Side-chain swaps in a nanobody against a universal stress protein

The target was a universal stress protein from Noviherbaspirillum: MKILIALDGSDCSKLVQKYVTTHPALFDAPHDCMALTVVPDVPPHAAAVVGKNVVTNYIREEAEKVLSPVRRFFEENGYNIKTQFKHGHAPEIIAETATKGAYDLIVMGSHGHSALGSLVTGSVTAKVLAYCKVPVLIVR

The starting binder was a nanobody (VHH) of 113 residues: EVQLVESGGGVVQPGGSLRLSCVASRIDVKEYLMAWYRQTPGNQRDWLATIRIDGKIVYADSVKGRFTVSRDNAKNTVYLQMNSLRPEDTALYYCRDNFFDYWGQGTLVTVSS

Computed backbone of the complex, before any changes:
């Protein structure tokens, strides 16, 4: 089974990481897991001022802030989970990645950075559910 | 509150062996990710090995073949058997619960000729 794990470094996202470690039957071999983070685009006017190389390095650095601890966490717990970053509008990128990559499941938290402690589904999660038909496992 | 107590550290000659123990309270070691780390002065803690809830054991390359992790569920204890010890293994050794992020106080291992 191919599984896309969407992470943004929030507390809810860290709950997703811990859920993975308590369910090896789902997230270990032979299943193929990818951890994805999506960095928001730099506004076009700012991008034009600072140049493409600065924007590219900024996006990579922001993604690494999320993915470096994720890689260390999974490696130290015996999971061979690949990591990837993309940039853009998170719900669209997540849905597109899952659809074009023929993923069987999307795993994500109920919230991002702005809705900690709420029982209400966050805007990214709600939009992913609306944008694609790939099943979504929401960890809360 | 979870408590982890390491013991079994000491002074040993190069090539020697030592067995460390980590006794847990208020968690069942078979139901959580239990790991061993070590730290030398001025450095970050280095991961050594993890025993997963399914019983699979993962070792860092630096200790693979020399160190062995085991678990005694009846005693709620995780062990680190260290063989073929080298001076560079001198460190403070910690066990950790990787789910609740609890650490023990550490036990000192000194390997000196």
């Amino acid at each position: 089974m191919k599984i896309l794990i969407a992470l943004d470094g929030s507390d809810c996202s860290k709950l997703v990481q811990k859920y993975v470690t308590t369910h090896p039957a789902l997230f270990d071999a032979p299943h193929d897991c990818m951890a994805l983070t999506v960095v928001p685009d730099v506004p076009p006017h700012a991008a034009a001022v600072v140049g493409k190389n600065v924007v590219t390095n900024y996006i990579r650095e922001e993604a690494e802030k999320v993915l470096s601890p994720v890689r260390r966490f999974f490696e130290e717990n015996g999971y061979n989970i690949k990591t990837q970053f993309k940039h853009g509008h998170a719900p669209e990128i997540i849905a597109e990645t899952a659809t074009k990559g023929a993923y069987d499941l999307i795993v994500m938290g109920s919230h991002g950075h702005s809705a900690l402690g709420s029982l209400v589904t966050g805007s990214v999660t709600a939009k992913v559910l609306a944008y694609c038909k790939v099943p979504v496992l929401i960890v809360r | 509150e979870v408590q982890l107590v390491e013991s079994g550290g000491g002074v040993v000659q190069p090539g020697g062996s030592l067995r460390l123990s980590c006794v847990a309270s208020r968690i069942d070691v078979k139901e959580y990710l239990m790991a061993w780390y070590r730290q030398t002065p001025g450095n970050q803690r280095d991961w050594l090995a993890t025993i997963r809830i399914d019983g699979k054991i993962v070792y860092a390359d630096s200790v693979k073949g020399r160190f062995t992790v085991s678990r005694d569920n009846a005693k709620n204890t995780v062990y680190l058997q260290m063989n073929s010890l080298r001076p560079e293994d001198t460190a403070l050794y910690y066990c950790r619960d990787n789910f609740f992020d609890y650490w023990g106080q550490g036990t000192l291992v000194t390997v000196s000729s």

Residues are numbered sequentially along each chain, not by an antibody scheme. All structures and binding effects here were computed, and none is an experimental finding.

The site on the target combined helical residues, including Lys18, Thr21, Thr22, Pro24, Glu76 and Asn77, with the loop residues Asp28, Gly78 and Tyr79. From the binder's CDR2, Arg52 formed a salt bridge with target Asp28, hydrogen-bonded to the Gly78 backbone and lay against Tyr79. Binder Ile53 covered target Thr22 and Pro24, and binder Asp54 met Pro24 near the like charge of target Asp28. The binder's Tyr37, Trp47 and Thr50 gathered around target Glu76, and its Val58 rested on Gly78. In CDR1, Leu33 touched target Thr21 and Asn77, while Phe99 and Asp101 of CDR3 engaged target Lys18.

Each step applied swaps to the binder and was compared with the baseline, the best design up to that point.

In step 1, the variant carrying p.Thr50Tyr and p.Arg52Leu showed a large loss of predicted affinity. No reliable binding geometry emerged, and the swaps were dropped. In CDR2, Thr50 had hydrogen-bonded to the backbone of target Glu76, and Arg52 had paired with target Asp28. Tyrosine is much bulkier than threonine and leucine cannot form a salt bridge, so either could have been responsible.

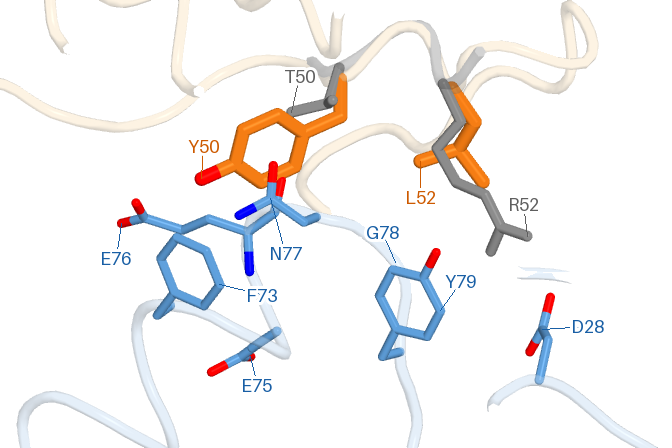
The swaps p.Thr50Tyr and p.Arg52Leu are laid onto the earlier pose near target Asp28, Glu76 and Tyr79, with old side chains gray, new ones orange and target residues blue. The close-ups each come from a single predicted structure, whose polar contacts are dashed; the text goes by what most predictions agree on, which may be fewer bonds.

When p.Phe99Ile was applied in step 2, contact with the target was predicted to strengthen. Both residues hydrogen-bonded to target Lys18 through their backbone and touched Thr22, although isoleucine did not retain the ring's packing against Lys18 in this model. A smaller, branched hydrophobic group may have fitted the helical surface more easily. Ile99 entered the baseline.

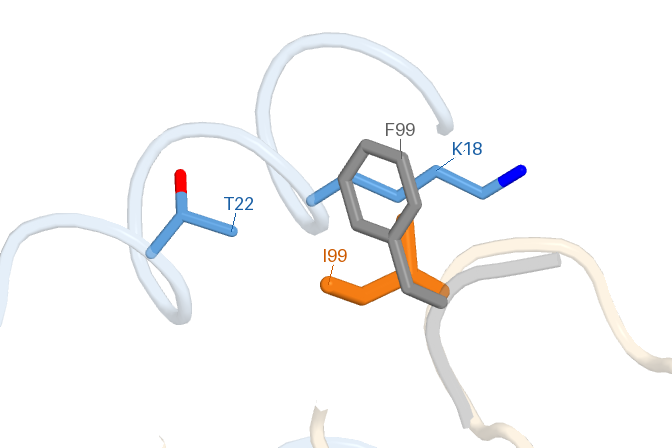
The swap p.Phe99Ile is shown beside target Lys18 and Thr22.

With p.Leu33Pro in place in step 3, predicted binding rose. Leucine had rested on target Thr21, whereas proline only grazed Thr21, Phe73 and Asn77. Binder Tyr32 gained contact with target Lys18, and the backbone hydrogen bond of Arg52 moved from target Gly78 to Asn77. Proline restricts the main chain, so the benefit may have come from the shape of CDR1 and the seating of its neighbours. Pro33 was kept.

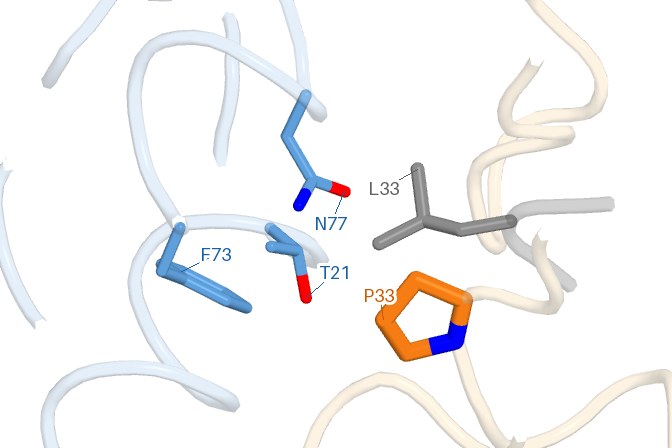
The swap p.Leu33Pro is shown with target Thr21, Phe73 and Asn77.

The computed consequence of p.Ile99Asp, in step 4, was weakened binding. In this baseline, isoleucine lay against target Lys14, Lys18 and Phe73. Aspartate still touched Lys18 and added a hydrogen bond to Thr21, but left Phe73 and made no salt bridge. The new bond probably did not repay the cost of drawing a charge out of water, and Ile99 stayed.

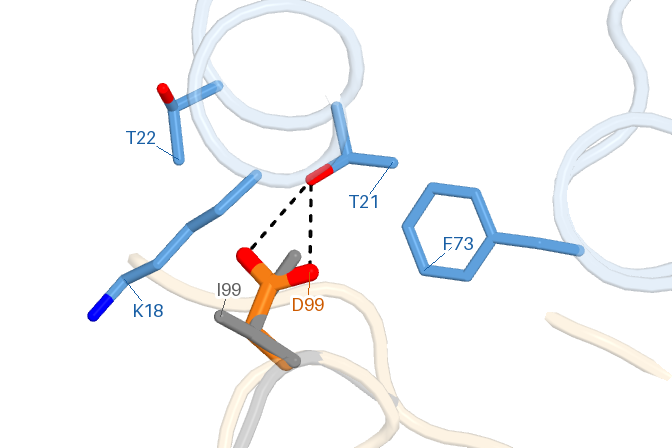
The swap p.Ile99Asp is shown near target Lys18, Thr21 and Phe73, with the old binder laid onto the new pose.

As long as p.Arg52His was included, in step 5, the binder was expected to fall far short of the baseline. The complex could not be modelled with confidence. Arginine had reached target Asp28 while also contacting Asn77 and Tyr79. Histidine is shorter and mostly uncharged at neutral pH, and probably could not span these partners. Arg52 was retained.

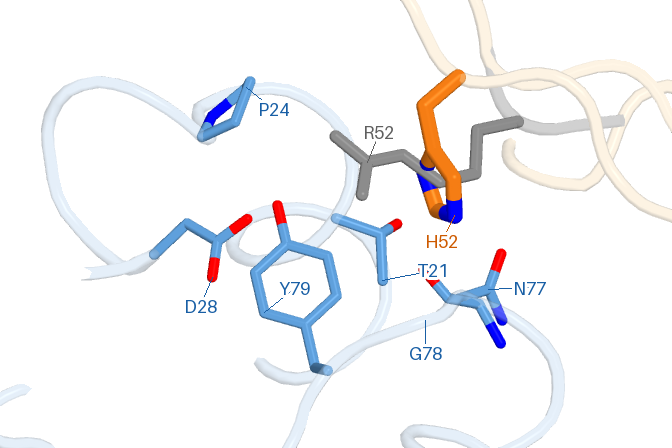
The swap p.Arg52His is shown among target Asp28, Asn77 and Tyr79.

In step 6, the variant with p.Ile57Gln and p.Asn98Tyr gained predicted affinity. Position 57 in CDR2 made no lasting target contact in either form. In CDR3, Asn98 had touched target Phe73 and hydrogen-bonded to Glu76 and Asn77. Tyrosine kept the bond to Glu76 and lay against both Phe73 and Asn77. An aromatic ring with a polar tip plausibly suited this mixed patch, although neither swap was tested alone. Both were carried forward.

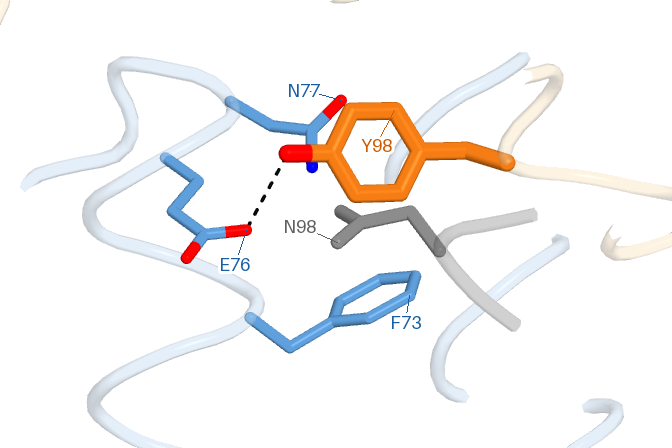
The swap p.Asn98Tyr is shown against target Phe73, Glu76 and Asn77.

When p.Arg52Met and p.Ile99Asn were applied in step 7, the modelled interaction weakened. The nanobody took up a different pose, with Met52 against target Val42 and Tyr58, and Asn99 touching target Pro40 and hydrogen-bonding to the Asp41 backbone. Losing both a positive charge and a hydrophobic group apparently left too little to favor the original site. Neither swap was kept.

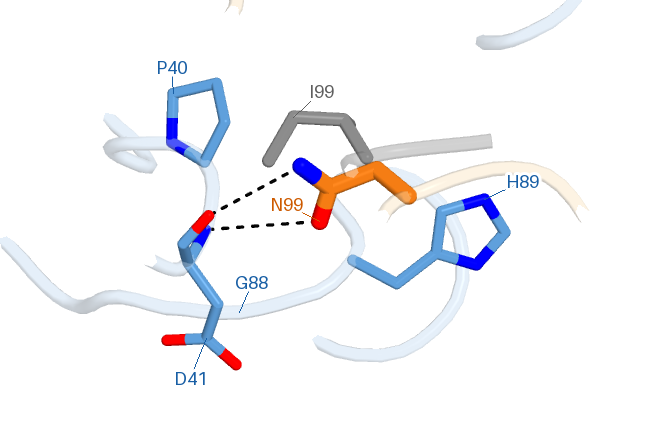
The swap p.Ile99Asn is shown near target Pro40 and Asp41, with the old binder laid onto the new pose.

With p.Thr50Asp, p.Arg52Tyr, p.Asp54Tyr and p.Ile99Val in place in step 8, predicted binding fell sharply. No dependable pose was found. The set removed the salt bridge to target Asp28, put an acid where Thr50 had met target Glu76, added bulk near target Pro24 and shortened the side chain at 99. Their separate effects could not be resolved, and all were discarded.

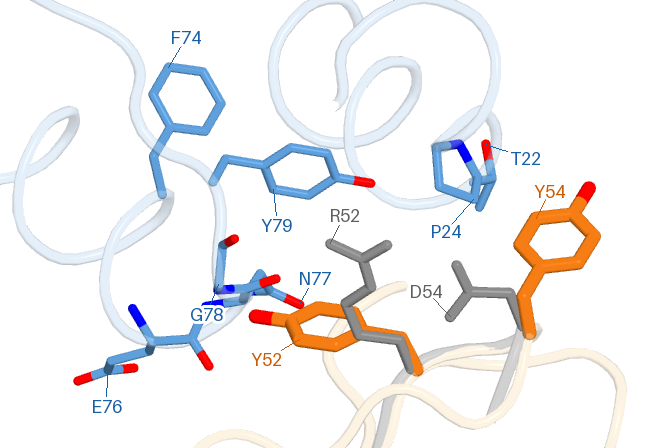
The swaps p.Arg52Tyr and p.Asp54Tyr are laid onto the earlier pose near target Pro24, Asn77 and Tyr79.

In step 9, the predicted consequence of p.Ile53Leu, p.Val58Pro, p.Tyr98Phe and p.Asp101Gly was greatly weakened binding. The binder remained at the site, and Pro58 met target Gly78 as valine had. However, Leu53 touched target Thr22 without reaching Pro24, Phe98 lacked the hydroxyl that had bonded to target Glu76, and Gly101 gave up the salt bridge to target Lys18. The polar losses were plausible causes, though none was isolated. The baseline stood.

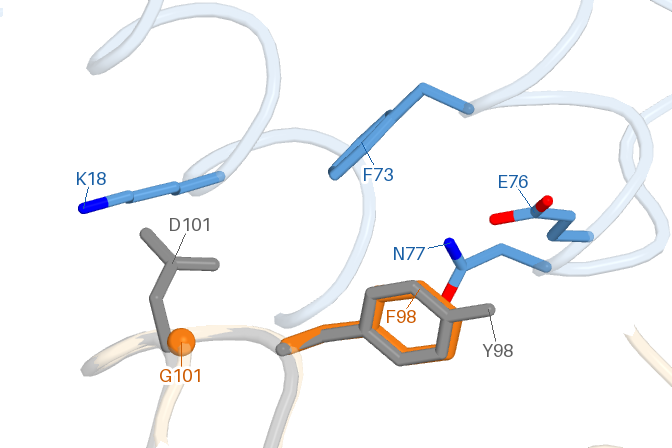
The swaps p.Tyr98Phe and p.Asp101Gly are shown with target Lys18, Phe73, Glu76 and Asn77.

Carrying p.Pro33Asp, p.Thr50His, p.Ile99Gly and p.Asp101Asn in step 10, the binder was predicted to underperform the baseline by a wide margin. Its placement became uncertain. Glycine removed the side chain that had covered target Lys18 and Thr22, and asparagine removed the charge that had paired with Lys18. Position 33 also lost its rigidity and position 50 its small hydroxyl group, so no single cause could be assigned. The set was dropped.

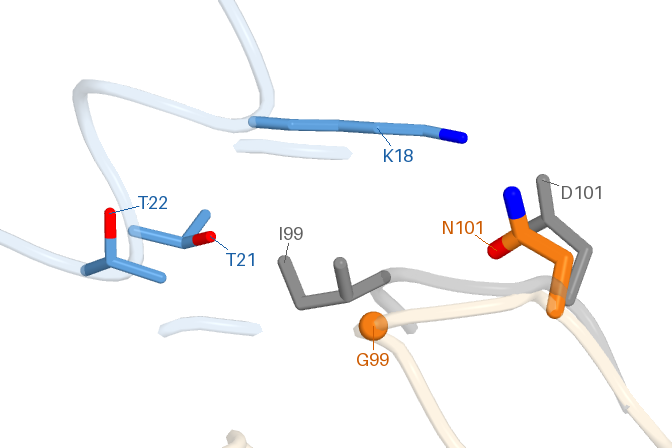
The swaps p.Ile99Gly and p.Asp101Asn are laid onto the earlier pose beside target Lys18, Thr21 and Thr22.

In step 11, the variant with p.Val29Ile and p.Lys30Ser was about equal to the baseline in predicted affinity. Neither CDR1 position held a steady contact with the target before or after, which probably explains why even the loss of a charge mattered little. The pair was not adopted at this step.

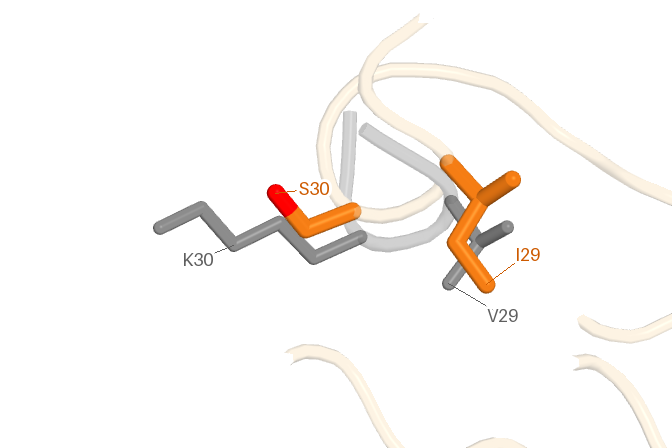
The swaps p.Val29Ile and p.Lys30Ser are shown, with no target residue close enough to draw.

When p.Val29Ile was applied alone in step 12, modelled binding persisted essentially unchanged. Isoleucine added a methylene group but, like valine, found no regular partner on the target. The baseline remained as it was.

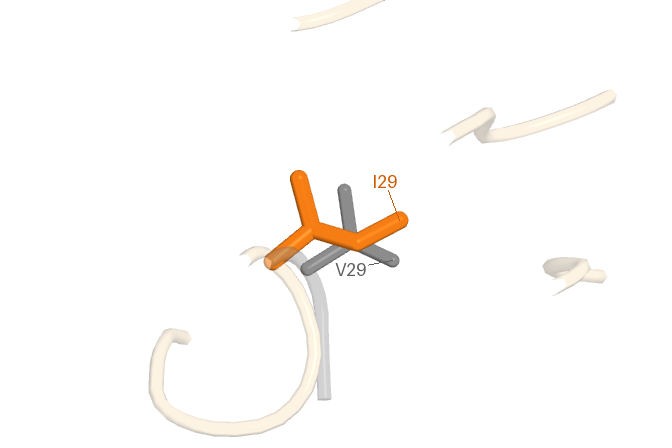
The swap p.Val29Ile is shown, with no target residue within drawing range.

With p.Asp28Pro in place in step 13, predicted binding stayed roughly level. This was the binder's own Asp28, in CDR1, and neither it nor proline engaged the target consistently. Removing the charge and stiffening the chain here brought no evident benefit, and the swap was set aside.

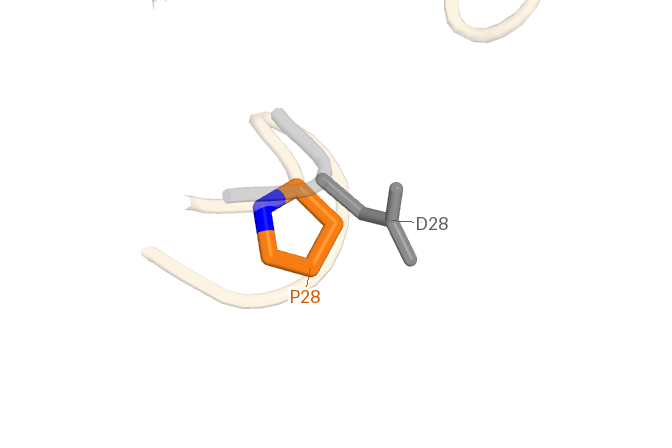
The binder swap p.Asp28Pro is shown, with no target residue near enough to include.

The computed consequence of p.Asp28Ile, p.Val29Ile, p.Lys30Ser and p.Phe100Leu, in step 14, was strengthened binding. None of these positions made steady target contact. Elsewhere, Pro33 settled against target Thr21, and the hydrogen bond of Arg52 returned from the target's Asn77 backbone to Gly78. Since the swaps at 29 and 30 had been neutral, Ile28, Leu100 or the combination may have adjusted the loops indirectly, but the contacts did not establish how. All four joined the baseline.

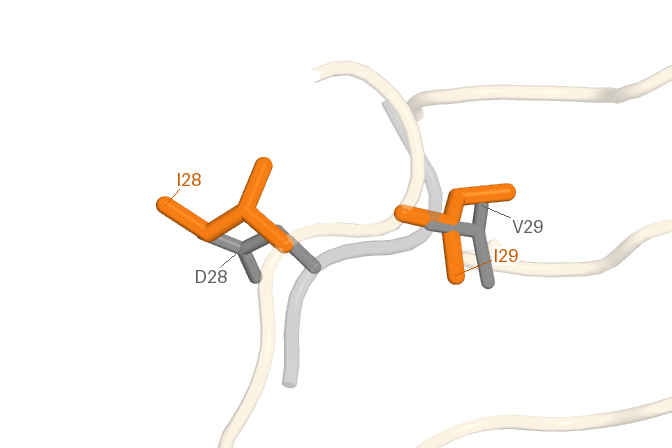
The binder swaps p.Asp28Ile and p.Val29Ile are shown, with no target residue close enough to draw.

As long as p.Ile99Asp was included, now on the updated baseline in step 15, the binder was expected to perform far worse. Isoleucine had lain against target Lys18 and Thr22, and with aspartate no convincing complex formed. The direction matched step 4, again suggesting that this spot favored nonpolar contact despite the nearby lysine. Ile99 remained.

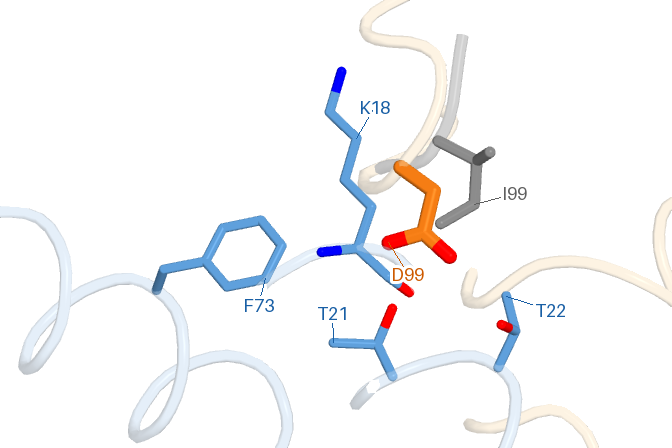
The swap p.Ile99Asp is laid onto the earlier pose near target Lys18, Thr22 and Phe73.

In step 16, the variant with p.Pro33His, p.Asp54Asn, p.Tyr98Arg and p.Asp101Tyr suffered a large loss of predicted affinity. No pose could be trusted. The set put a larger residue by target Thr21, replaced the ring against target Phe73 and removed the acid facing target Lys18. Any relief of the repulsion between binder Asp54 and target Asp28 was hidden among these changes, and none was kept.

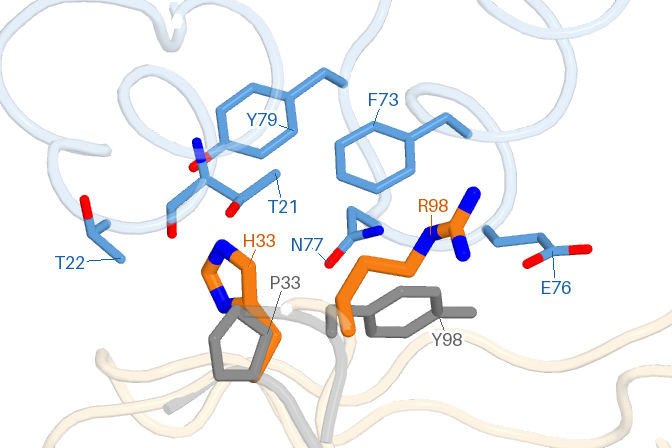
The swaps p.Tyr98Arg and p.Pro33His are laid onto the earlier pose near target Thr21, Phe73, Glu76 and Asn77.

When p.Arg52Leu was applied alone in step 17, the interaction was predicted to weaken greatly. Leucine touched only target Asn77, giving up the salt bridge to Asp28, the hydrogen bond to Gly78 and the contact with Tyr79. Binder Ile53 and Asp54 also left target Pro24, and Pro33 left Thr21. Arginine therefore appeared to hold its neighbours in position as well, and it was retained.

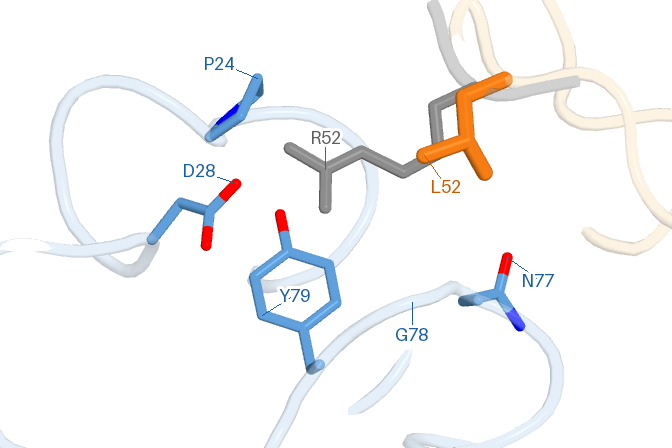
The swap p.Arg52Leu is shown with target Asp28, Asn77, Gly78 and Tyr79.

With p.Asp101Glu in place in step 18, computed binding stayed about level. Glutamate preserved the salt bridge to target Lys18 and also lay against that residue. Lysine is long and flexible, and could presumably meet either acid. Asp101 remained in the baseline.

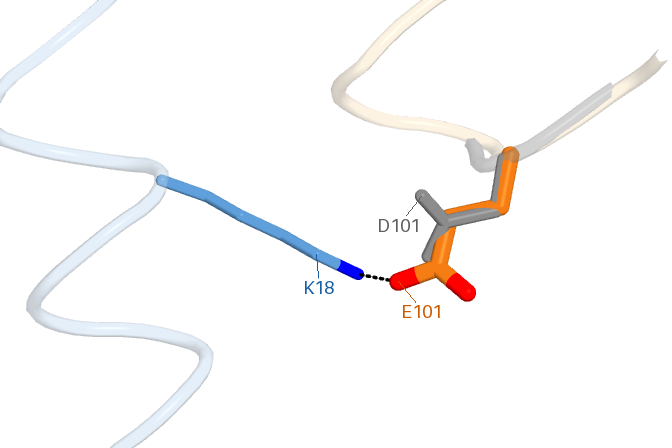
The swap p.Asp101Glu is shown beside target Lys18.

The best design overall was the one from step 14: EVQLVESGGGVVQPGGSLRLSCVASRIIISEYPMAWYRQTPGNQRDWLATIRIDGKQVYADSVKGRFTVSRDNAKNTVYLQMNSLRPEDTALYYCRDYILDYWGQGTLVTVSS

It carried p.Asp28Ile, p.Val29Ile, p.Lys30Ser, p.Leu33Pro, p.Ile57Gln, p.Asn98Tyr, p.Phe99Ile and p.Phe100Leu. Its predicted binding was far better than that of the starting nanobody, and its interface was modelled with confidence.

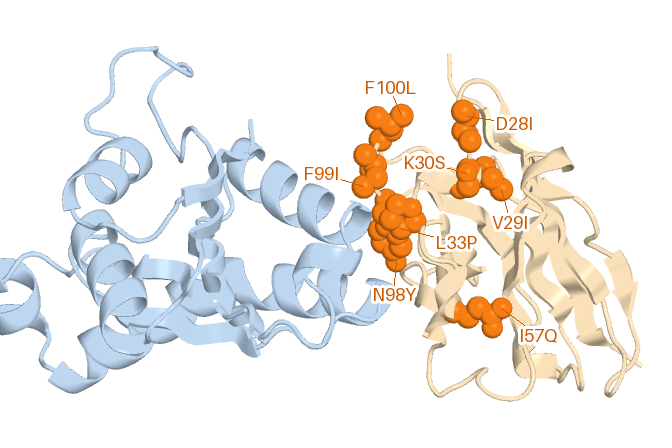
The whole final complex is shown with the target pale blue, the binder pale orange and the side chains that differ from the start as orange spheres.

The predictions most clearly favored arginine at binder position 52, reaching target Asp28, Gly78 and Tyr79. They also favored a medium-sized hydrophobic residue, isoleucine, at 99 against target Lys18 and Thr22, and proline at 33 beside target Thr21. Either acid served at 101 opposite target Lys18. Tyrosine at 98, meeting target Phe73 and Glu76, was supported only in combination with other swaps. Tyr37, Trp47 and Thr50 around target Glu76, Ile53 and Asp54 at target Pro24, and Val58 at target Gly78 completed the interface, but were never varied singly. The changes to avoid, according to the models, were replacing Arg52, placing aspartate at 99, and combinations that altered Thr50 or removed the negative charge at 101.